# Mutating a minibinder against a bacterial DUF1311 protein

The target is a bacterial DUF1311 domain-containing protein.

Target sequence: MPLFALALFLQSAEPVSCPGVDTPSVDACASADLAAADAELNRYYQAAMRRLRSEGEEQTAKELVEAQRAWIRYRDAECGSVYQNWSGGTIRTLMGITCRTRLTKLRTHVIWSHWLTYMDSTPPILPRPDLTSVLPDKAREARP

Starting minibinder: MKRRFDAGNPEDEALFQELFRELVEAVRSGEVINKAEAYAFLQRLMRDEDDVDAEDVIGKFFQ

Every structure here is model-generated, and every effect on binding is predicted by scoring those structures rather than measured.

## Trial 1: R28S, K35L and A38Y

In the starting binder, our first template, Arg28 lies against target Cys29 and forms a salt bridge with target Asp33. Binder Lys35 rests on target Asn85 and Trp86 and hydrogen-bonds to the Asn85 backbone, while binder Ala38 grazes Trp86.

The variant scores far below the template and is dropped. It cannot be placed reliably on the target. Serine and leucine cannot replace those polar bonds, and tyrosine may crowd Trp86, but their separate costs are unknown.

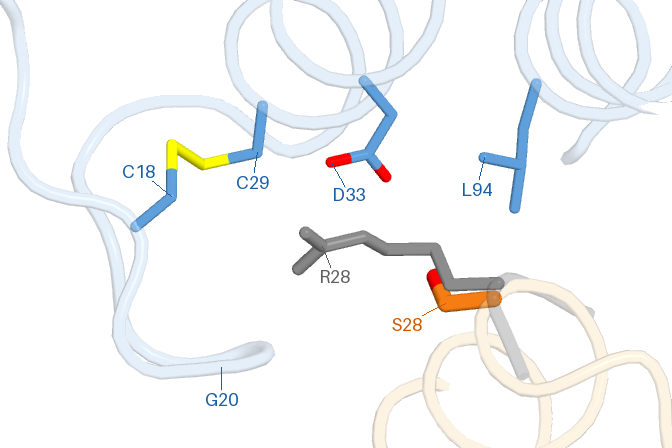
R28S overlaid on the earlier pose, with the old side chain gray, the new one orange, and target residues including Cys29 and Asp33 blue. Dashes in these pictures mark polar contacts in a single prediction; some don't hold up in repeat predictions, and the text doesn't count them.

## Trial 2: F16V, R21P and E25V

Along the binder's first helix, Phe16 brushes target Thr90, Arg21 leans on target Val21, and Glu25 has no stable partner.

Together the mutations are predicted to be neutral, so the template stays. Pro21 still meets target Val21, while neither new valine engages the target. That hydrophobic contact apparently does not need arginine's charge.

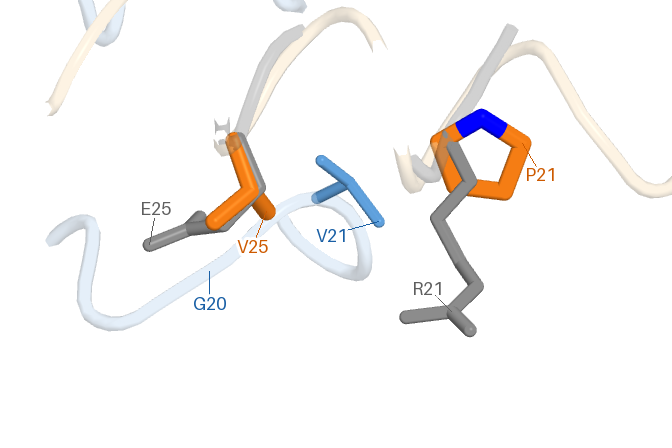
R21P and E25V beside target Gly20 and Val21.

## Trial 3: F20H, S29A and F62I

In the binder's first helix, Phe20 sits against target Val26 and Ile91, and Ser29 skims target Ser133. Phe62, in its third helix, contacts target Trp86.

Computed binding goes up, and this becomes the template. His20 trades the hydrophobic contacts for a hydrogen bond to the backbone of target Val21, while Ala29 and Ile62 keep their predecessors' partners. The new bond is a plausible contributor, though no mutation is tested alone.

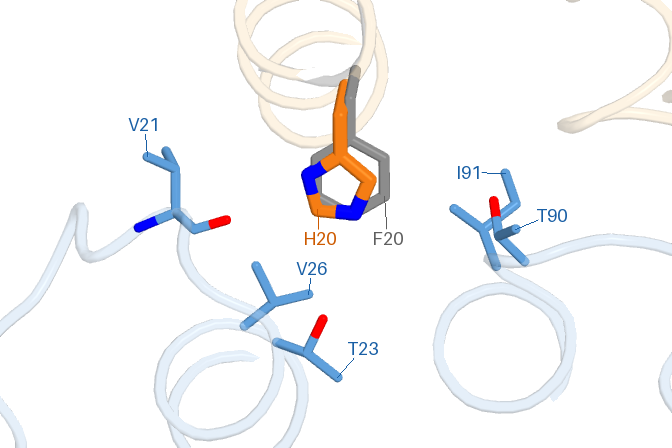
F20H among target Val21, Thr23, Val26, Thr90 and Ile91.

## Trial 4: E22P

Glu22, in the binder's first helix, makes no lasting contact with the target.

The proline variant outperforms the template in silico and replaces it. Pro22 has no stable partner either, so contacts do not explain the gain. Proline restricts the backbone and can bend a helix, which might adjust how neighboring residues are presented.

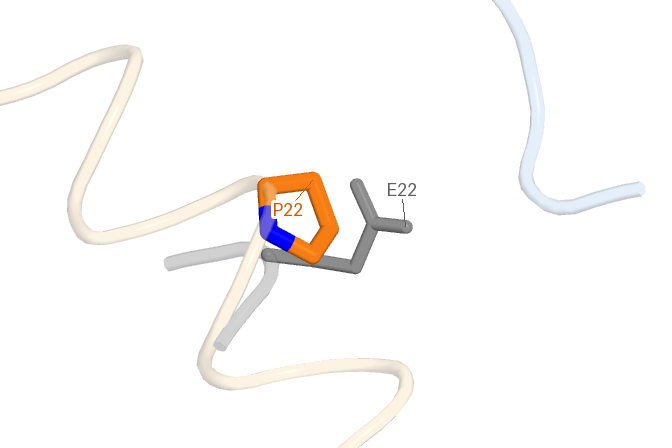
E22P, with no target residue close enough to draw.

## Trial 5: V24L, R28P and F61L

Binder Val24 nestles between target Val26 and Leu94, near the pairing of binder Arg28 with target Asp33. In the binder's third helix, Phe61 shares a backbone hydrogen bond with target Thr90.

This combination is far inferior by the score and is discarded. The binder shifts: Leu24 keeps only target Val26, Pro28 has no salt bridge, and Leu61 merely grazes target Ile91. Binder Ile33 and Lys60 also lose their contacts with target Arg102 and Thr90, respectively. Losing the charge pair while distorting the helix could account for such widespread change.

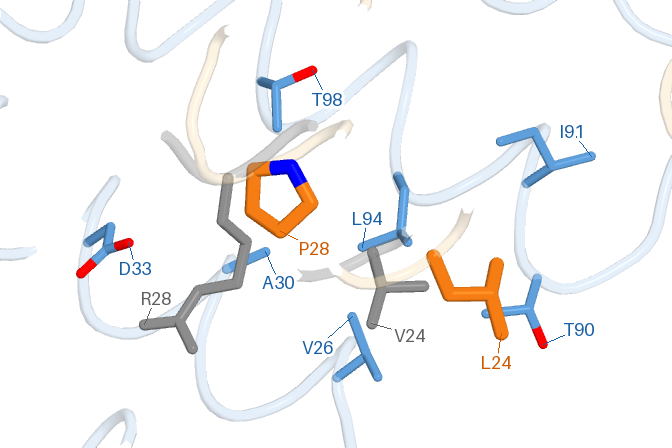
V24L and R28P near target Val26, Asp33, Leu94 and Thr98.

## Trial 6: E25F, I33G and D50A

In the current template, Glu25 lightly touches target Pro19, and the loop residue Ile33 rests against target Arg102. Asp50, in another binder loop, has no regular target partner.

The mutations are predicted to be deleterious and are not kept. Phe25 gains contact with target Pro19 and Val21, but Gly33 gives up Arg102 and only brushes target Met95. A looser loop with less packing may cost more than the new ring supplies.

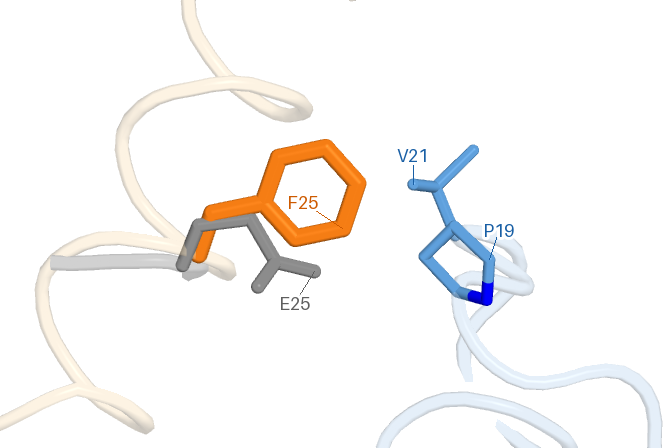
E25F beside target Pro19 and Val21.

## Trial 7: V27A, R28K and K35P

Binder Val27 fits against target Leu94, Met95 and Thr98. Binder Arg28 engages target Cys29 and Asp33, and binder Lys35 holds target Asn85 and Trp86.

Computed binding goes down sharply, leaving the template in place. Lys28 preserves the salt bridge, but Ala27 retains only Met95 and Pro35 only Trp86. Elsewhere, binder Ile33 exchanges target Arg102 for a hydrogen bond to Trp86, and binder His20 and Glu31 pick up target Val26 and Pro136. Neither these additions nor the surviving charge pair seems able to offset the losses.

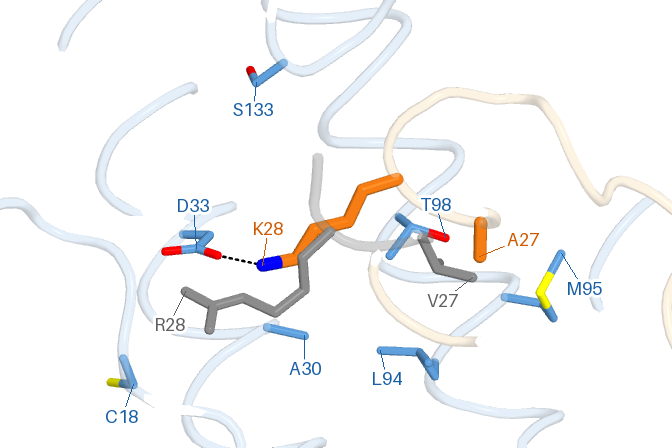
R28K and V27A near target Asp33, Leu94, Met95 and Thr98.

## Trial 8: E37Q

Glu37 sits in the binder's second helix without a consistent target contact.

The variant scores level with the template and is not adopted. Gln37 finds no partner either, suggesting that the negative charge matters little here.

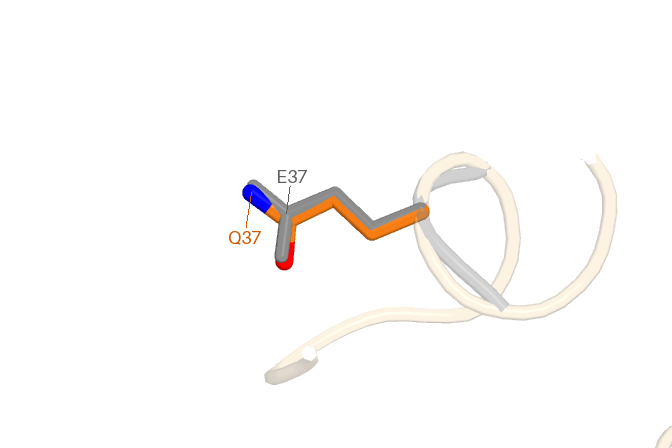
E37Q, with the old binder overlaid on the new pose and no target residue near enough to draw.

## Trial 9: A26Y, A29Q and K60Q

Binder Ala26 has no stable target contact, and binder Ala29 skims target Ser133. Lys60, in the binder's third helix, bonds backbone to backbone with target Thr90.

The variant underperforms in silico and is set aside. Tyr26 and Gln29 add no contacts, while Gln60 loses the hydrogen bond and only grazes target Gly88, Gly89 and Thr90. Side-chain changes can move a backbone, and that lost bond may be the cost here.

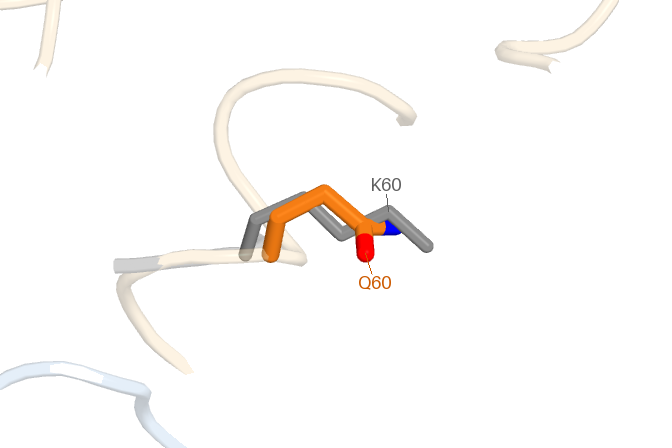
K60Q, with no target residue within drawing range.

## Trial 10: K60R

Binder Lys60, whose backbone bonds to target Thr90, now changes to another positively charged residue.

Computed binding is essentially unchanged, and the template keeps lysine. Arg60 makes the same backbone bond, as might be expected of a conservative swap.

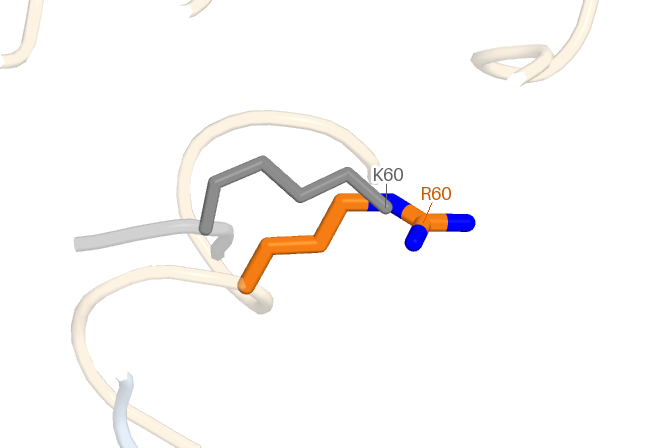
K60R, with no target residue close enough to show.

## Trial 11: E31N

Glu31 lies in the loop after the binder's first helix and has no persistent partner in this template.

The mutation is predicted to be neutral and is left behind. Asn31 brushes target Asp137 and Arg140, probably too lightly to matter.

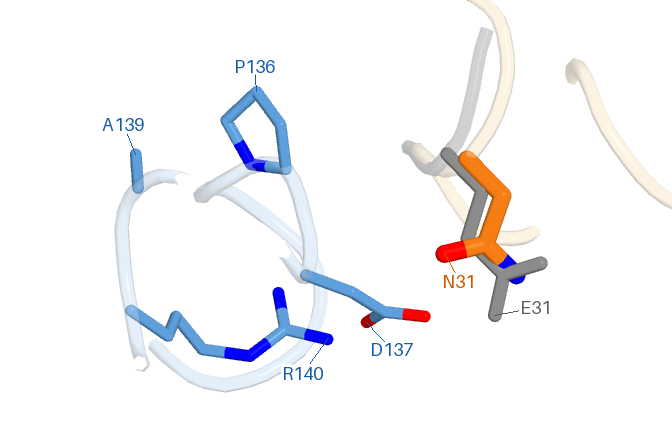
E31N near target Pro136, Asp137, Ala139 and Arg140.

## Trial 12: R28E, F61L and I62K

Binder Arg28 pairs with target Asp33, binder Phe61 bonds to the backbone of target Thr90, and binder Ile62 lies against target Trp86.

The result scores far below the template and is rejected. No dependable bound arrangement emerges. Glutamate would probably repel Asp33, and lysine would bring a charge to a hydrophobic contact, though the blame cannot be divided among the mutations.

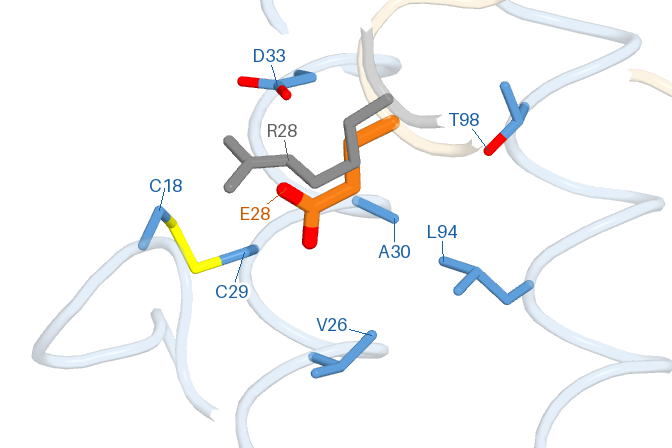
R28E with target residues including Cys29, Asp33 and Leu94.

## Trial 13: F16Y, E37Q and K60R

Binder Phe16 only brushes target Thr90, the residue to which binder Lys60 makes its backbone bond. Binder Glu37 has no steady partner.

This set is predicted to be beneficial, and all three mutations enter the template. Tyr16 presses against Thr90 and hydrogen-bonds to it, Arg60 adds further hydrogen bonding to Thr90, and Gln37 grazes target Ala139. Because E37Q and K60R are each neutral alone, tyrosine's hydroxyl is an attractive explanation, but a combined effect remains possible.

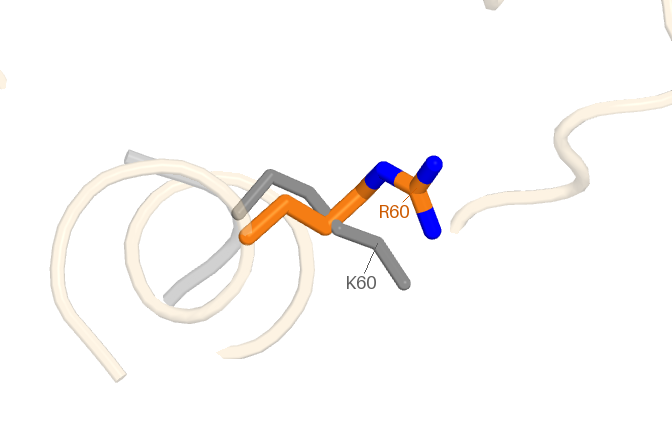
K60R, with no target residue near enough to appear.

## Trial 14: E11A

Glu11, early in the binder's first helix, has no lasting contact with the target.

The variant scores about the same as the template, which stays. Ala11 is equally uninvolved, so this side chain probably contributes little to the interface.

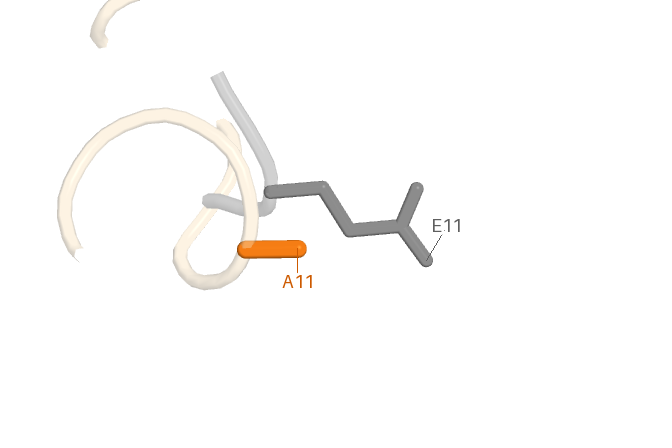
E11A, with no target residue in drawing range.

## Trial 15: N34Q, F61D and Q63M

The binder's loop residue Asn34 lightly touches target Trp86 and Met95. Binder Phe61 and Gln63 form backbone hydrogen bonds with target Thr90 and Gly88, respectively.

The variant underperforms severely in silico and is dropped. Its position on the target is uncertain. Replacing an aromatic ring with a charged aspartate might unsettle the binder's terminal segment and its backbone pairing, although the other mutations could contribute.

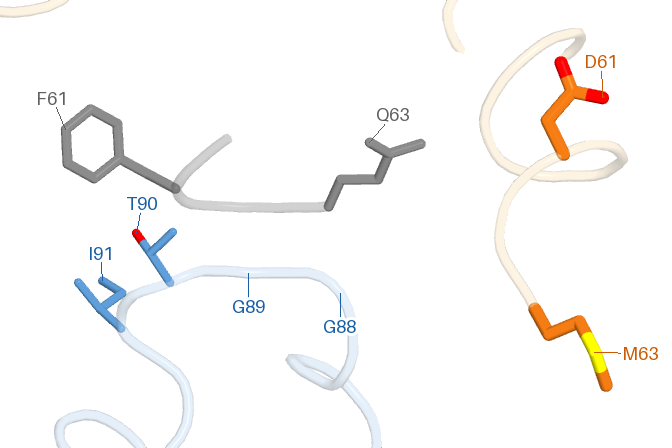
Q63M and F61D overlaid on the earlier pose, beside target Gly88, Gly89, Thr90 and Ile91.

## Trial 16: E31K, A38L and R44G

In this template, Glu31 rests against target Lys138. In the binder's second helix, Ala38 grazes target Trp86 and Arg44 has no stable target contact.

Computed binding goes down, so the template is retained. Leu38 makes fuller contact with Trp86, but Lys31 leaves Lys138, and binder Leu23 loses target Ile91. Repulsion between the lysines, crowding by leucine and a helix weakened by glycine are all possible causes.

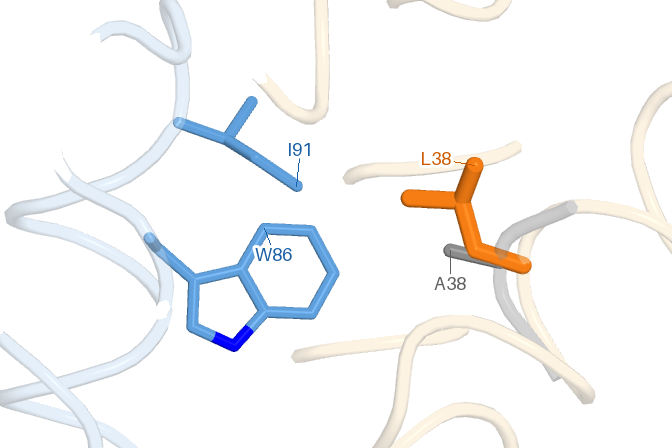
A38L beside target Trp86 and Ile91.

## Trial 17: L23A, K35N and R60H

Binder Leu23 contacts target Ile91, binder Lys35 engages target Asn85 and Trp86, and binder Arg60 hydrogen-bonds to target Thr90.

The combination is predicted to be strongly deleterious and is not carried forward. The model gives no trustworthy placement. All three side chains become shorter, which may loosen the hold along this one stretch of the target.

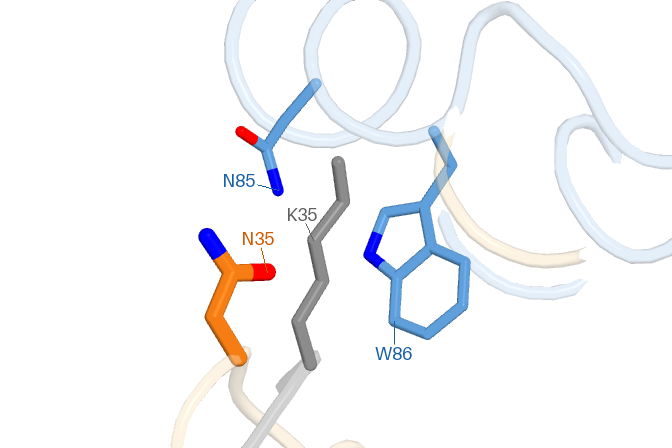
K35N beside target Asn85 and Trp86.

## Trial 18: F61L

Binder Phe61, which bonds backbone to backbone with target Thr90, is now mutated alone.

Leucine is inferior by the score, so phenylalanine stays. Leu61 keeps the bond and adds another to the backbone of target Ile91, and binder Ala38 settles against target Trp86. Binder Arg60, however, loses its extra bond to Thr90. The ring may help position this segment in a way that the added contacts cannot replace.

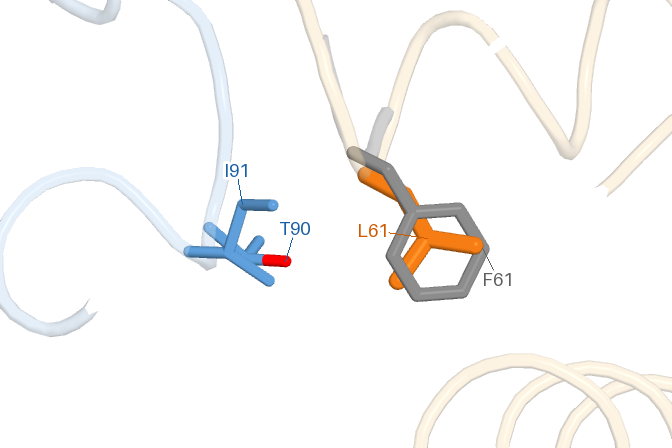
F61L beside target Thr90 and Ile91.

## Trial 19: I33E, N34K and K35Y

These consecutive binder residues lead into the second helix. Ile33 lies against target Arg102, Asn34 skims target Trp86 and Met95, and Lys35 holds target Asn85 and Trp86.

The variant scores far below the template and is discarded. With no reliable complex, there is no evidence that Glu33 forms a salt bridge to Arg102. Losing isoleucine's packing and lysine's hydrogen bond together is a plausible cause.

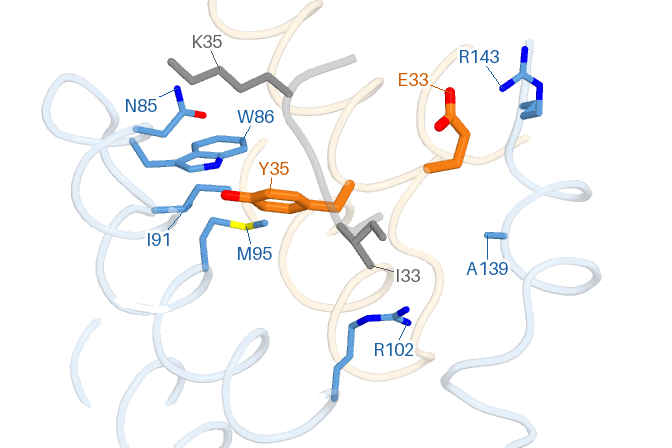
K35Y and I33E overlaid on the earlier pose, near target Asn85, Trp86 and Arg102.

## The design with F16Y, F20H, E22P, S29A, E37Q, K60R and F62I

The best design comes from trial 13 and includes the mutations kept in trials 3 and 4. It scores far above the starting binder, and its interface is predicted with confidence.

Final sequence: MKRRFDAGNPEDEALYQELHRPLVEAVRAGEVINKAQAYAFLQRLMRDEDDVDAEDVIGRFIQ

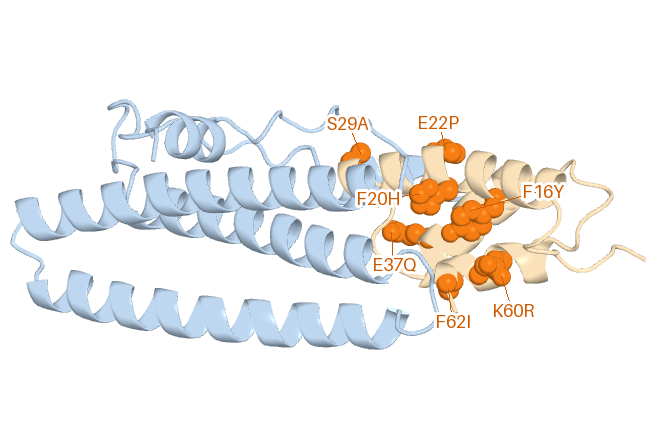
The whole final complex, with the target pale blue, the binder pale orange, and side chains that differ from the start as orange spheres.

## What this target wants from a binder

The predictions favor a first helix with a hydrophobic face: binder Leu23 on target Ile91, binder Val24 on target Val26 and Leu94, and binder Val27 on target Leu94, Met95 and Thr98. Beside that face, binder Arg28 supplies a long, positive side chain for target Asp33. Further along, they favor hydrophobic binder Ile33 against target Arg102, and binder Lys35, which can both lie along target Trp86 and reach the backbone of target Asn85. Every variant that changes binder position 28 or 35 scores far lower, although each also carries other mutations.

At the target loop from Gly88 to Ile91, the predictions favor hydrogen bonding. Binder Arg60, Phe61 and Gln63 pair with its backbone, and binder Tyr16 adds a ring and a hydroxyl at target Thr90. Side chains matter even where the bond comes from the backbone, since phenylalanine is preferred to leucine at binder position 61. At binder position 62, either hydrophobic residue tried, phenylalanine or isoleucine, reaches target Trp86.

Binder positions 11, 31 and 37 tolerate the single mutations tried. Proline depends on its location: it is favorable at binder position 22 and part of a neutral variant at 21, but appears only in much poorer variants at 28 and 35. The predictions argue against combinations that trim the main hydrophobic side chains, put a negative charge opposite target Asp33, or bring charges to binder positions 33, 61 and 62. New contacts at the edge do not rescue computed binding in the variants that give up these central ones.